The target was a bacterial toxin 35 domain-containing protein from Bacillota, possibly a single domain of it.

Target sequence: MPSSKVHDAIGKLNSNQIKHIINGSKKSNHQWEKLVPDKNWGKIKEIIIDVMHNGADIPYKSVSSRVKMVNGQLVQVTYKKLPDGTIRISDAWVK

Starting nanobody (VHH), numbered sequentially along the chain: QVQLVESGGGSVQAGGSLRLSCAASGYNLNDYIVAWFRQAPGKGDERVAVIISKYGVTNYADSVKGRFTISQDNAKNTVYLQMNSLKPEDTALYYCASIPILAPPSSLWNWGQGTQVTVSS

The two are predicted to dock like this:
């Protein structure tokens, strides 16, 4: 996936979306501490960029996703491809 | 009742090969992500290979890339790990695990009990 589309998608995430990616919900922990012990967004963001560039594309429910093994953990990033060819990242977690 | 059963472990000299099997019962692995893990003495668990057979996806740890091959036979509901050019540092308890492809975040993997691989110099 092109670097510029991935960087644009990351730049469009607001603070609430970033908090959700980092922490998940009460029922759905995203397990980022397995790769990033302090859950630093800068490091998590770099992993998401890597997965979007280098991961394998598979469907996930009603959206698209990319999956990649990163330092022994399987990371999944979900996204939508909009009609104009831009992408919107929706979520990301460690499986 | 779902189960994963590993087999094919044993002792081999460095440079040798082994093929591990992970047979599933109670569910169809084609709807699952399957991974091989290993636990070496004094080390944490390492995920060495992943397969998502439904989408033709495989992924490997850098430590085994080029030496190990994961594959899946859906007719036998079995995942294999072909281990070539084995090194003493590959000595570990090897075990497989599965999780549904569509599992939500924080879903638990289903684990096998493991098979021992010992590589001597």
């Amino acid at each position: 996936m092109p670097s510029s589309k991935v960087h644009d998608a990351i730049g469009k995430l607001n603070s609430n979306q970033i908090k959700h990616i980092i922490n998940g919900s009460k029922k759905s922990n995203h397990q980022w501490e397995k790769l990033v012990p302090d859950k630093n967004w800068g490091k998590i963001k770099e992993i998401i960029i890597d997965v979007m560039h280098n991961g394998a594309d598979i469907p996930y429910k009603s959206v698209s996703s990319r999956v990649k093994m990163v330092n022994g953990q399987l990371v999944q990033v979900t996204y939508k491809k909009l009609p104009d060819g831009t992408i919107r990242i929706s979520d990301a977690w460690v499986k | 009742q779902v189960q994963l059963v590993e087999s094919g472990g044993g002792s081999v000299q460095a440079g040798g090969s082994l093929r591990l099997s992970c047979a599933a019962s109670g569910y169809n692995l084609n709807d699952y992500i399957v991974a091989w893990f290993r636990q070496a003495p004094g080390k944490g668990d390492e995920r060495v290979a992943v397969i998502i057979s439904k989408y033709g996806v495989t992924n490997y740890a850098d430590s085994v890339k080029g030496r190990f091959t994961i594959s899946q036979d859906n007719a036998k509901n079995t995942v294999y790990l072909q281990m070539n050019s084995l090194k003493p540092e590959d000595t570990a308890l090897y075990y497989c695990a599965s999780i549904p492809i569509l599992a939500p975040p924080s879903s638990l993997w289903n684990w096998g009990q493991g098979t021992q691989v010992t590589v001597s110099s």

All structures and effects on binding were computed, not measured, and each outcome reflects how a predicted interface was rated.

## Variant 1: V57->S + P105->S

The nanobody's V57, in CDR2, rested against target A56. Its CDR3 residue P105 lay against target H30 and W93 and made a backbone hydrogen bond to target S28. Replacing both with serine was predicted to diminish binding sharply. The complex could not be modelled with confidence. Putting polar groups at both nonpolar contacts may have been costly, but neither could be blamed separately. The starting design remained the current lead.

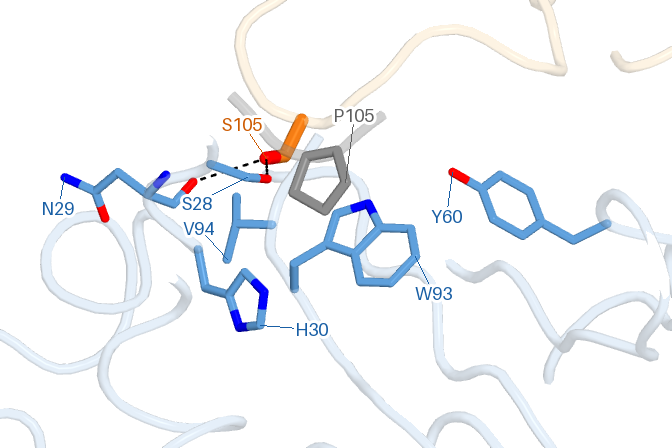
P105->S near target S28, H30 and W93, with the old side chain gray, the new one orange and target residues blue. Dashes in these pictures mark polar contacts in a single prediction; the text counts only contacts that most of the models share.

## Variant 2: L102->D + P105->A

In CDR3, L102 touched target Y60 and K61, while P105 met target H30 and W93. The pair left predicted binding about the same and was not kept. D102 stayed against target K61 and hydrogen-bonded to its backbone. A105 lost target H30 but retained W93 and the backbone bond to S28. A small nonpolar side chain seemed adequate at 105, although the substitutions could have offset each other.

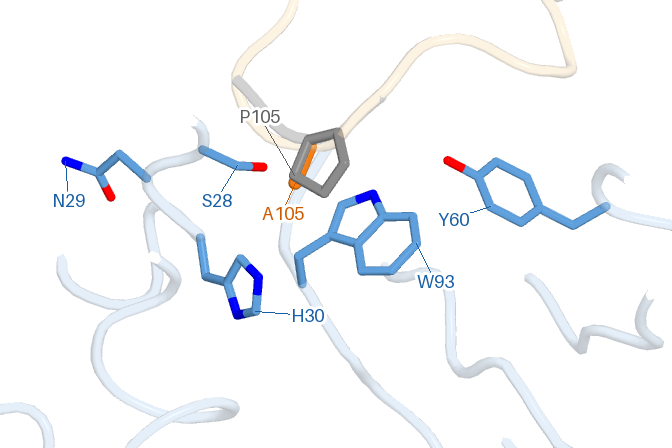
P105->A beside target S28, H30 and W93.

## Variant 3: P104->G

P104, in CDR3, only grazed target Y60. Glycine here was expected to reduce affinity, so the current lead stood. G104 had little contact with target Y60 and W93. Nearby, binder A103 gained a backbone hydrogen bond to target K95, but P105 lost its bond to target S28 and S106 left target N29. Exchanging rigid proline for flexible glycine probably disturbed the loop around it.

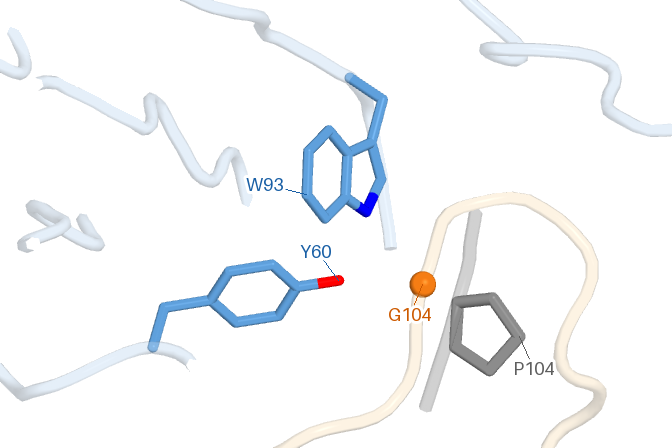
P104->G with target Y60 and W93.

## Variant 4: V57->Y + P105->S

Tyrosine replaced the valine next to target A56, and serine replaced the proline next to target H30 and W93. The prediction was diminished binding, and the variant was dropped. Y57 kept target A56 and hydrogen-bonded to the M69 backbone. S105 bonded to target S28 and touched W93, but not H30. Framework R47 also lost target L74, and binder S106 lost target N29. Serine at 105, shared with variant 1, was a plausible but unisolated cause.

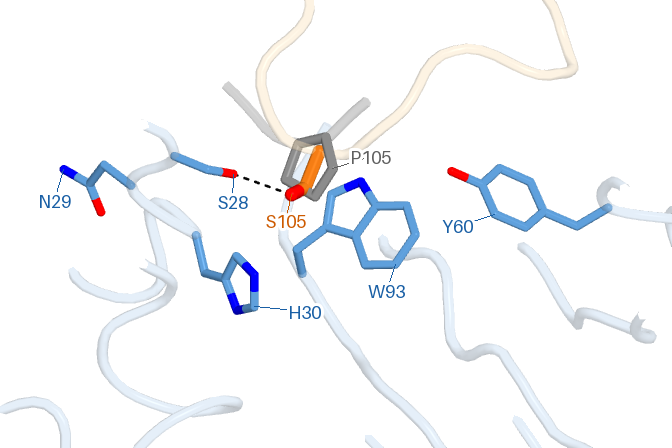
P105->S among target S28, H30 and W93.

## Variant 5: L102->D + S106->N

L102 sat against target Y60 and K61, and S106, further along CDR3, against the target loop residues S28 and N29. Together the substitutions were expected to enhance affinity, and this variant became the current lead. D102 gave up target Y60 but hydrogen-bonded to the K61 backbone, placing a negative charge near that lysine. N106 kept the serine's partners. Both side chains plausibly suited these polar loops, though the gain could not be assigned to either.

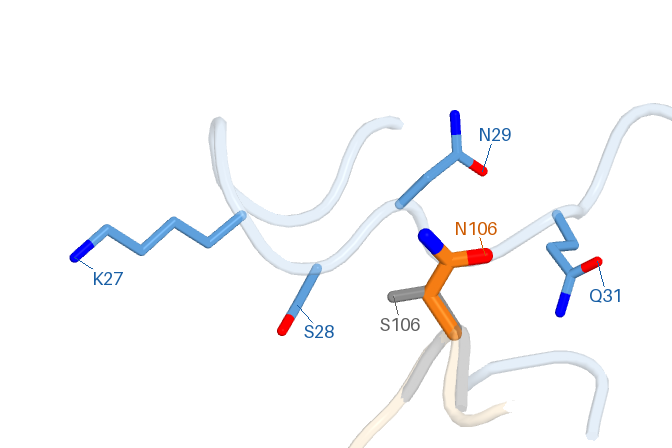
S106->N next to target S28 and N29.

## Variant 6: P104->D + P105->S

In the current lead, P104 brushed target Y60 and K61, and P105 rested on target H30 and W93. A large drop in affinity was predicted, and neither substitution was kept. D104 made only marginal contact with the target. S105 hydrogen-bonded to target S28 and kept W93 while losing H30. Removing consecutive prolines may have loosened CDR3, and serine again put a polar group against the tryptophan.

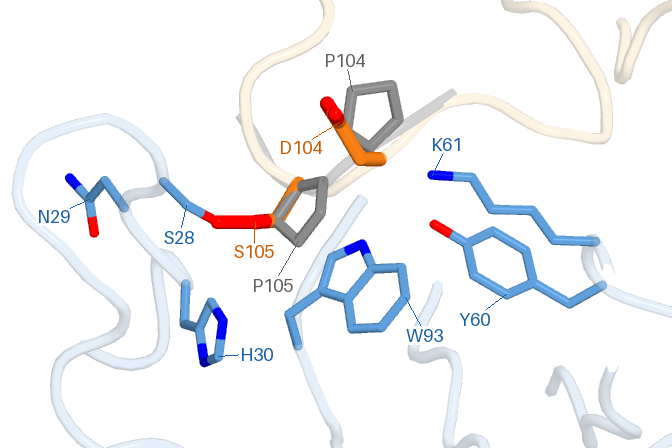
P104->D + P105->S near target S28, H30, Y60, K61 and W93.

## Variant 7: P104->E + N106->H

P104 lay at the fringe of target Y60 and K61, while N106 contacted target S28 and N29. This variant was expected to leave affinity essentially unchanged and was not adopted. E104 formed a salt bridge with target K61. H106 stayed against target S28 and made a backbone hydrogen bond to it, but lost N29. Salt bridges to mobile surface lysines often add little, which may have applied here.

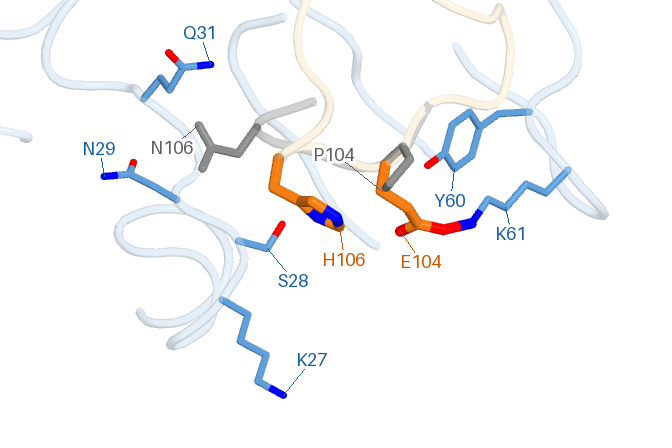
P104->E + N106->H with target S28, N29, Y60 and K61.

## Variant 8: I52->K

I52, in CDR2, made only faint contact with the target strand residues I58 and V67. Lysine was predicted to diminish binding severely, and the current lead was retained. No reliable bound arrangement emerged. The likely problem was a long, charged side chain facing a hydrophobic patch, where it would have to shed water without an obvious partner.

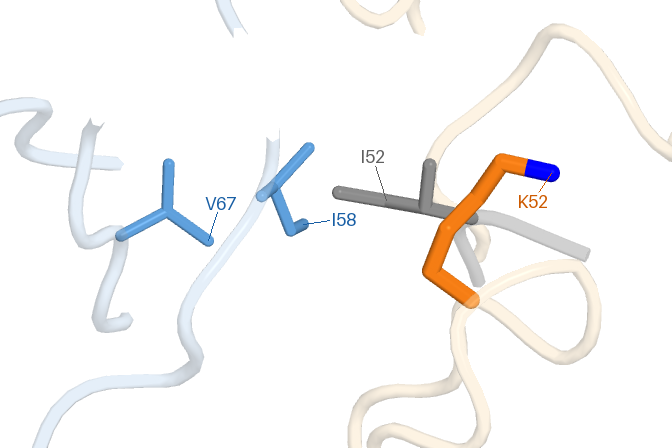
I52->K facing target I58 and V67.

## Variant 9: N106->H

This time the asparagine touching target S28 and N29 was replaced alone. Predicted binding did not change appreciably, and N106 stayed. H106 touched target S28 but not N29, so that contact appeared dispensable. The result also suggested that glutamate at 104 had been roughly neutral in variant 7.

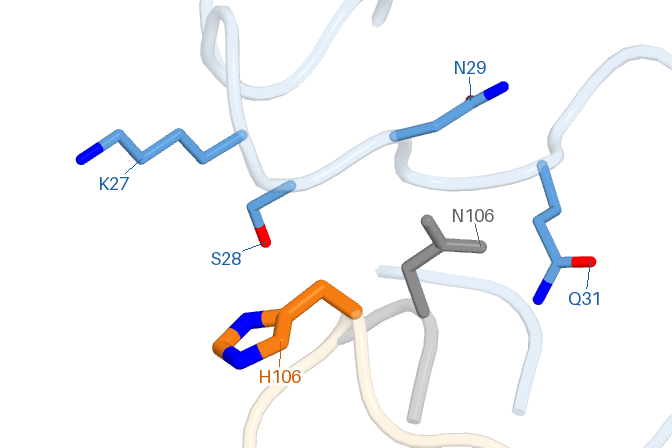
N106->H beside target S28 and N29.

## Variant 10: I33->D + P105->L

I33, in CDR1, leaned on target L74 and K95, and P105 on target H30 and W93. The pair was expected to reduce affinity greatly and was discarded. The binder could not be placed confidently on the target. Aspartate may have been unwelcome beside target L74 despite the nearby lysine, or leucine may have been too large at 105.

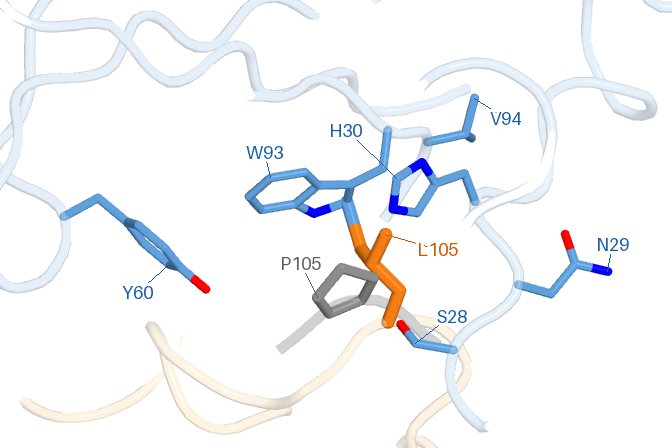
P105->L near target H30 and W93.

## Variant 11: V50->M + Y55->V

Both positions were in CDR2, with V50 against target M69 and Y55 across target I58 and P59. Predicted binding fell steeply, leaving the current lead in place. M50 touched target L74 instead of M69, and V55 reached only target P59. Binder R47, I52 and W109 gained contacts, but binder N59 lost target M69 and D102 lost its bond to the target K61 backbone. A larger residue at 50 and a smaller one at 55 probably shifted the fit on the target's strands.

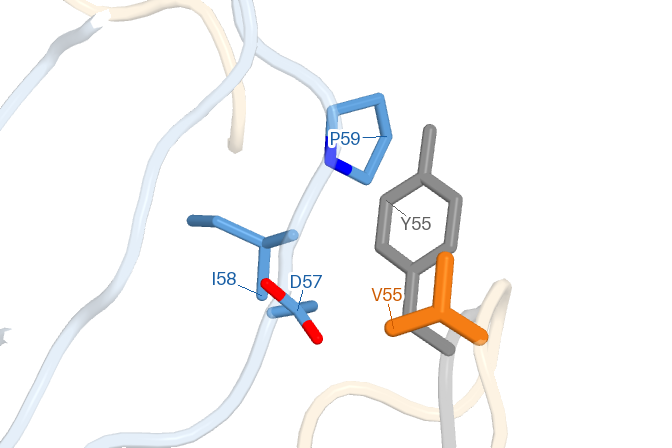
Y55->V over target I58 and P59.

## Variant 12: N59->Y

The binder's N59, in CDR2, touched target M69 and hydrogen-bonded to its backbone. Tyrosine was predicted to boost binding and was carried into the current lead. Y59 spread over target K68, M69 and L74 and bonded to the V67 backbone. Binder I52 also settled against target I58, and W109 against target L74. The ring likely covered this largely nonpolar strand surface better than asparagine had.

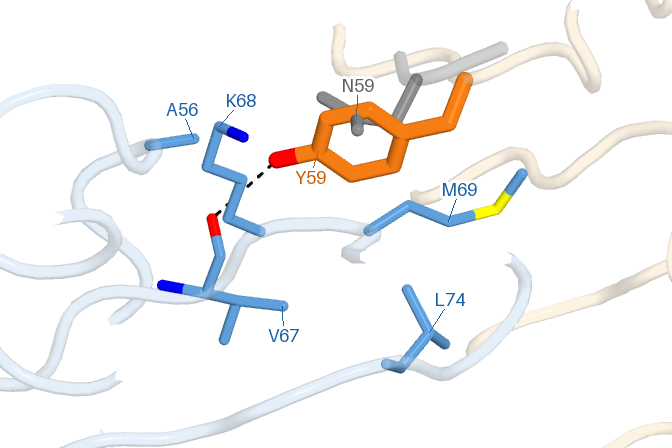
N59->Y with target V67, K68, M69 and L74.

## Variant 13: Y59->L + N106->G

Y59 covered target K68, M69 and L74 and bonded to the V67 backbone, while N106 met target S28 and N29. Enhanced affinity was expected for the pair, which became the current lead. L59 kept only target K68 and M69, and G106 formed a backbone-to-backbone hydrogen bond with target N29. Binder R47 gained target L74 and a bond to the K95 backbone, while V50, I52 and P105 each gave up an interaction. Glycine may have let CDR3 fit more closely, but its share could not be separated from leucine's.

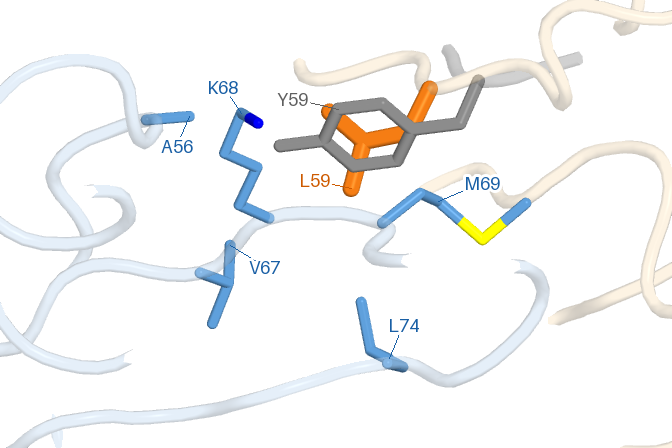
Y59->L near target V67, K68, M69 and L74.

## Variant 14: L59->N

L59, lying against target K68 and M69, was returned to the original asparagine. The reversion was expected to reduce affinity, so leucine stayed. N59 regained its hydrogen bond to the target M69 backbone but lost K68. With both tyrosine and leucine favored over asparagine, nonpolar coverage seemed to matter more here than that bond.

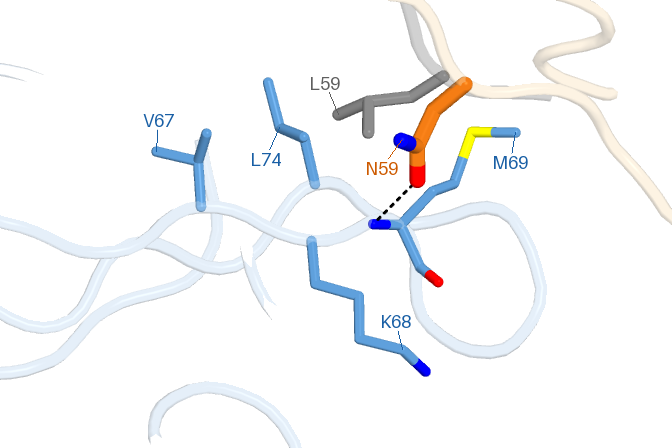
L59->N beside target K68 and M69.

## Variant 15: P105->W

P105 sat against target H30 and W93. Tryptophan was predicted to diminish binding and was not retained. W105 kept both partners and also reached target H20, G24 and S25, so the contacts alone did not explain the decline. Its bulk may have strained the fit, or the loop may have lost useful rigidity.

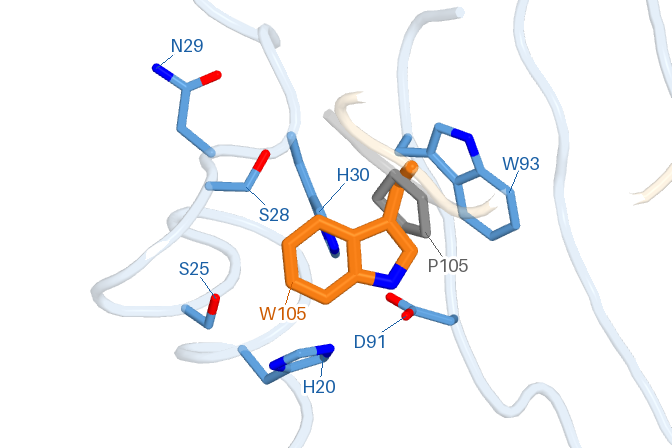
P105->W among target H20, S25, H30 and W93.

## Variant 16: Y55->L + V57->E

In CDR2, Y55 lay over target I58 and P59, and V57 touched target A56. The expected result was a large reduction in affinity, and the current lead held. Both new residues kept those partners, and binder I33 and I101 gained contacts on the same strand. However, binder R47 lost target L74, L59 lost target K68, and D102 lost its bond to the target K61 backbone. Either removing the aromatic ring or placing a charge beside target A56 could have displaced the binder.

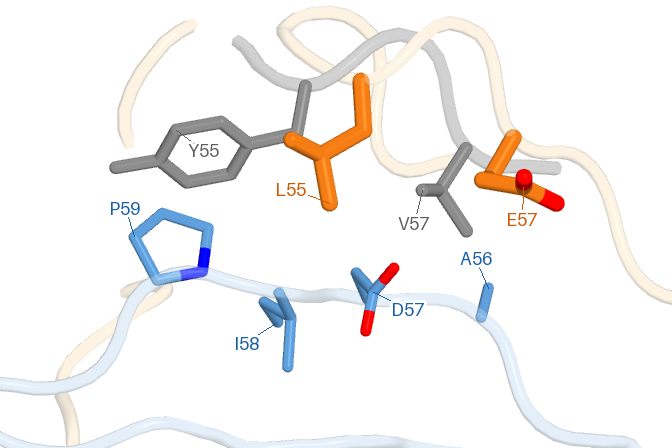
Y55->L + V57->E along target A56, I58 and P59.

## Variant 17: I52->V

I52 was only lightly in touch with target I58 and V67. Shortening it to valine had no clear effect on predicted binding, and isoleucine was kept. V52 still grazed target I58, which binder V57 now contacted too. Set beside the lysine variant, this suggested that nonpolar character mattered more than exact size.

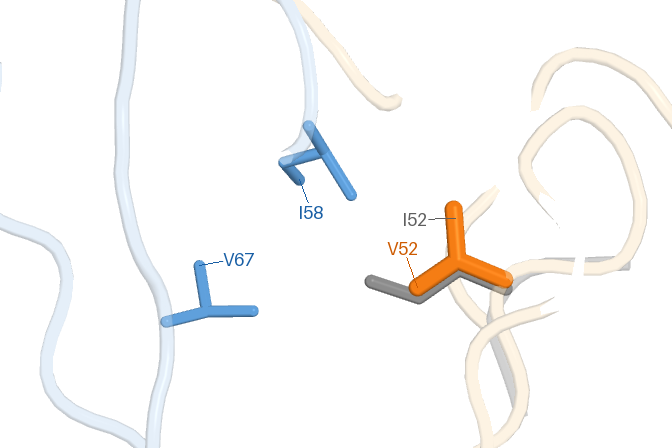
I52->V facing target I58 and V67.

## Variant 18: D102->Q

D102 rested against target K61 and hydrogen-bonded to its backbone. With glutamine, affinity was expected to stay about the same, so aspartate remained. Q102 preserved both interactions and added target Y60. A negative charge therefore seemed unnecessary when a neutral side chain could make the same bond.

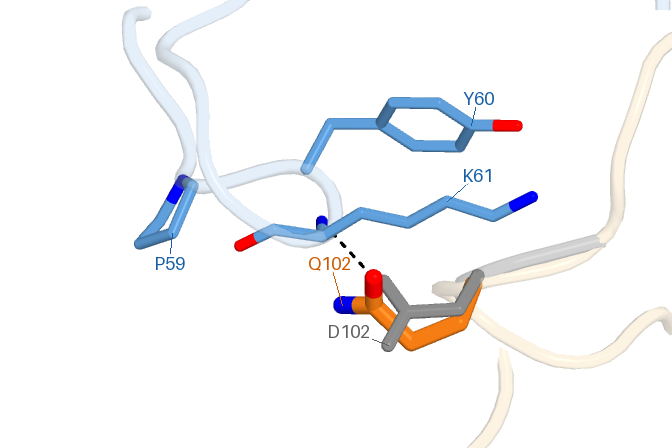
D102->Q next to target Y60 and K61.

## Final design

The best design was variant 13, carrying N59->L + L102->D + S106->G relative to the start. It was predicted to bind far better than the starting nanobody, and its interface was modelled with confidence.

Final sequence: QVQLVESGGGSVQAGGSLRLSCAASGYNLNDYIVAWFRQAPGKGDERVAVIISKYGVTLYADSVKGRFTISQDNAKNTVYLQMNSLKPEDTALYYCASIPIDAPPGSLWNWGQGTQVTVSS

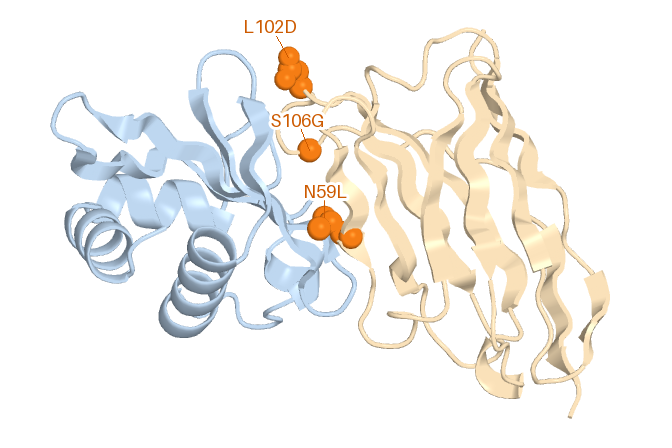
The whole final complex, with the target pale blue, the binder pale orange and the side chains that differ from the start as orange spheres.

## What the predictions favored

On the target's strands, the predictions favored nonpolar coverage from CDR2. The clearest case was binder position 59, where leucine or tyrosine over target K68 and M69 outperformed asparagine. Position 52 accepted isoleucine or valine near target I58. Binder V50 on target M69, Y55 on target I58 and P59, and V57 on target A56 were best left alone, although they were only changed in pairs. Binder I33 and W109 flanked target K95, and framework R47 lay against target M69 and L74 while hydrogen-bonding to G72, Q73 and K95.

At the target's loops, the predictions favored a compact CDR3 with backbone hydrogen bonds. Aspartate or glutamine at binder position 102 bonded to target K61, A103 to target Y60, and G106 to target N29. Position 105 suited proline against target H30 and W93, with alanine apparently tolerated.

The substitutions to avoid were lysine at binder position 52, glycine at 104 and tryptophan at 105. Every pair that included serine or leucine at 105, aspartate at 33, glutamate at 57 or loss of Y55 was also predicted to diminish binding. Extra contacts, even a salt bridge, did not reliably raise predicted affinity.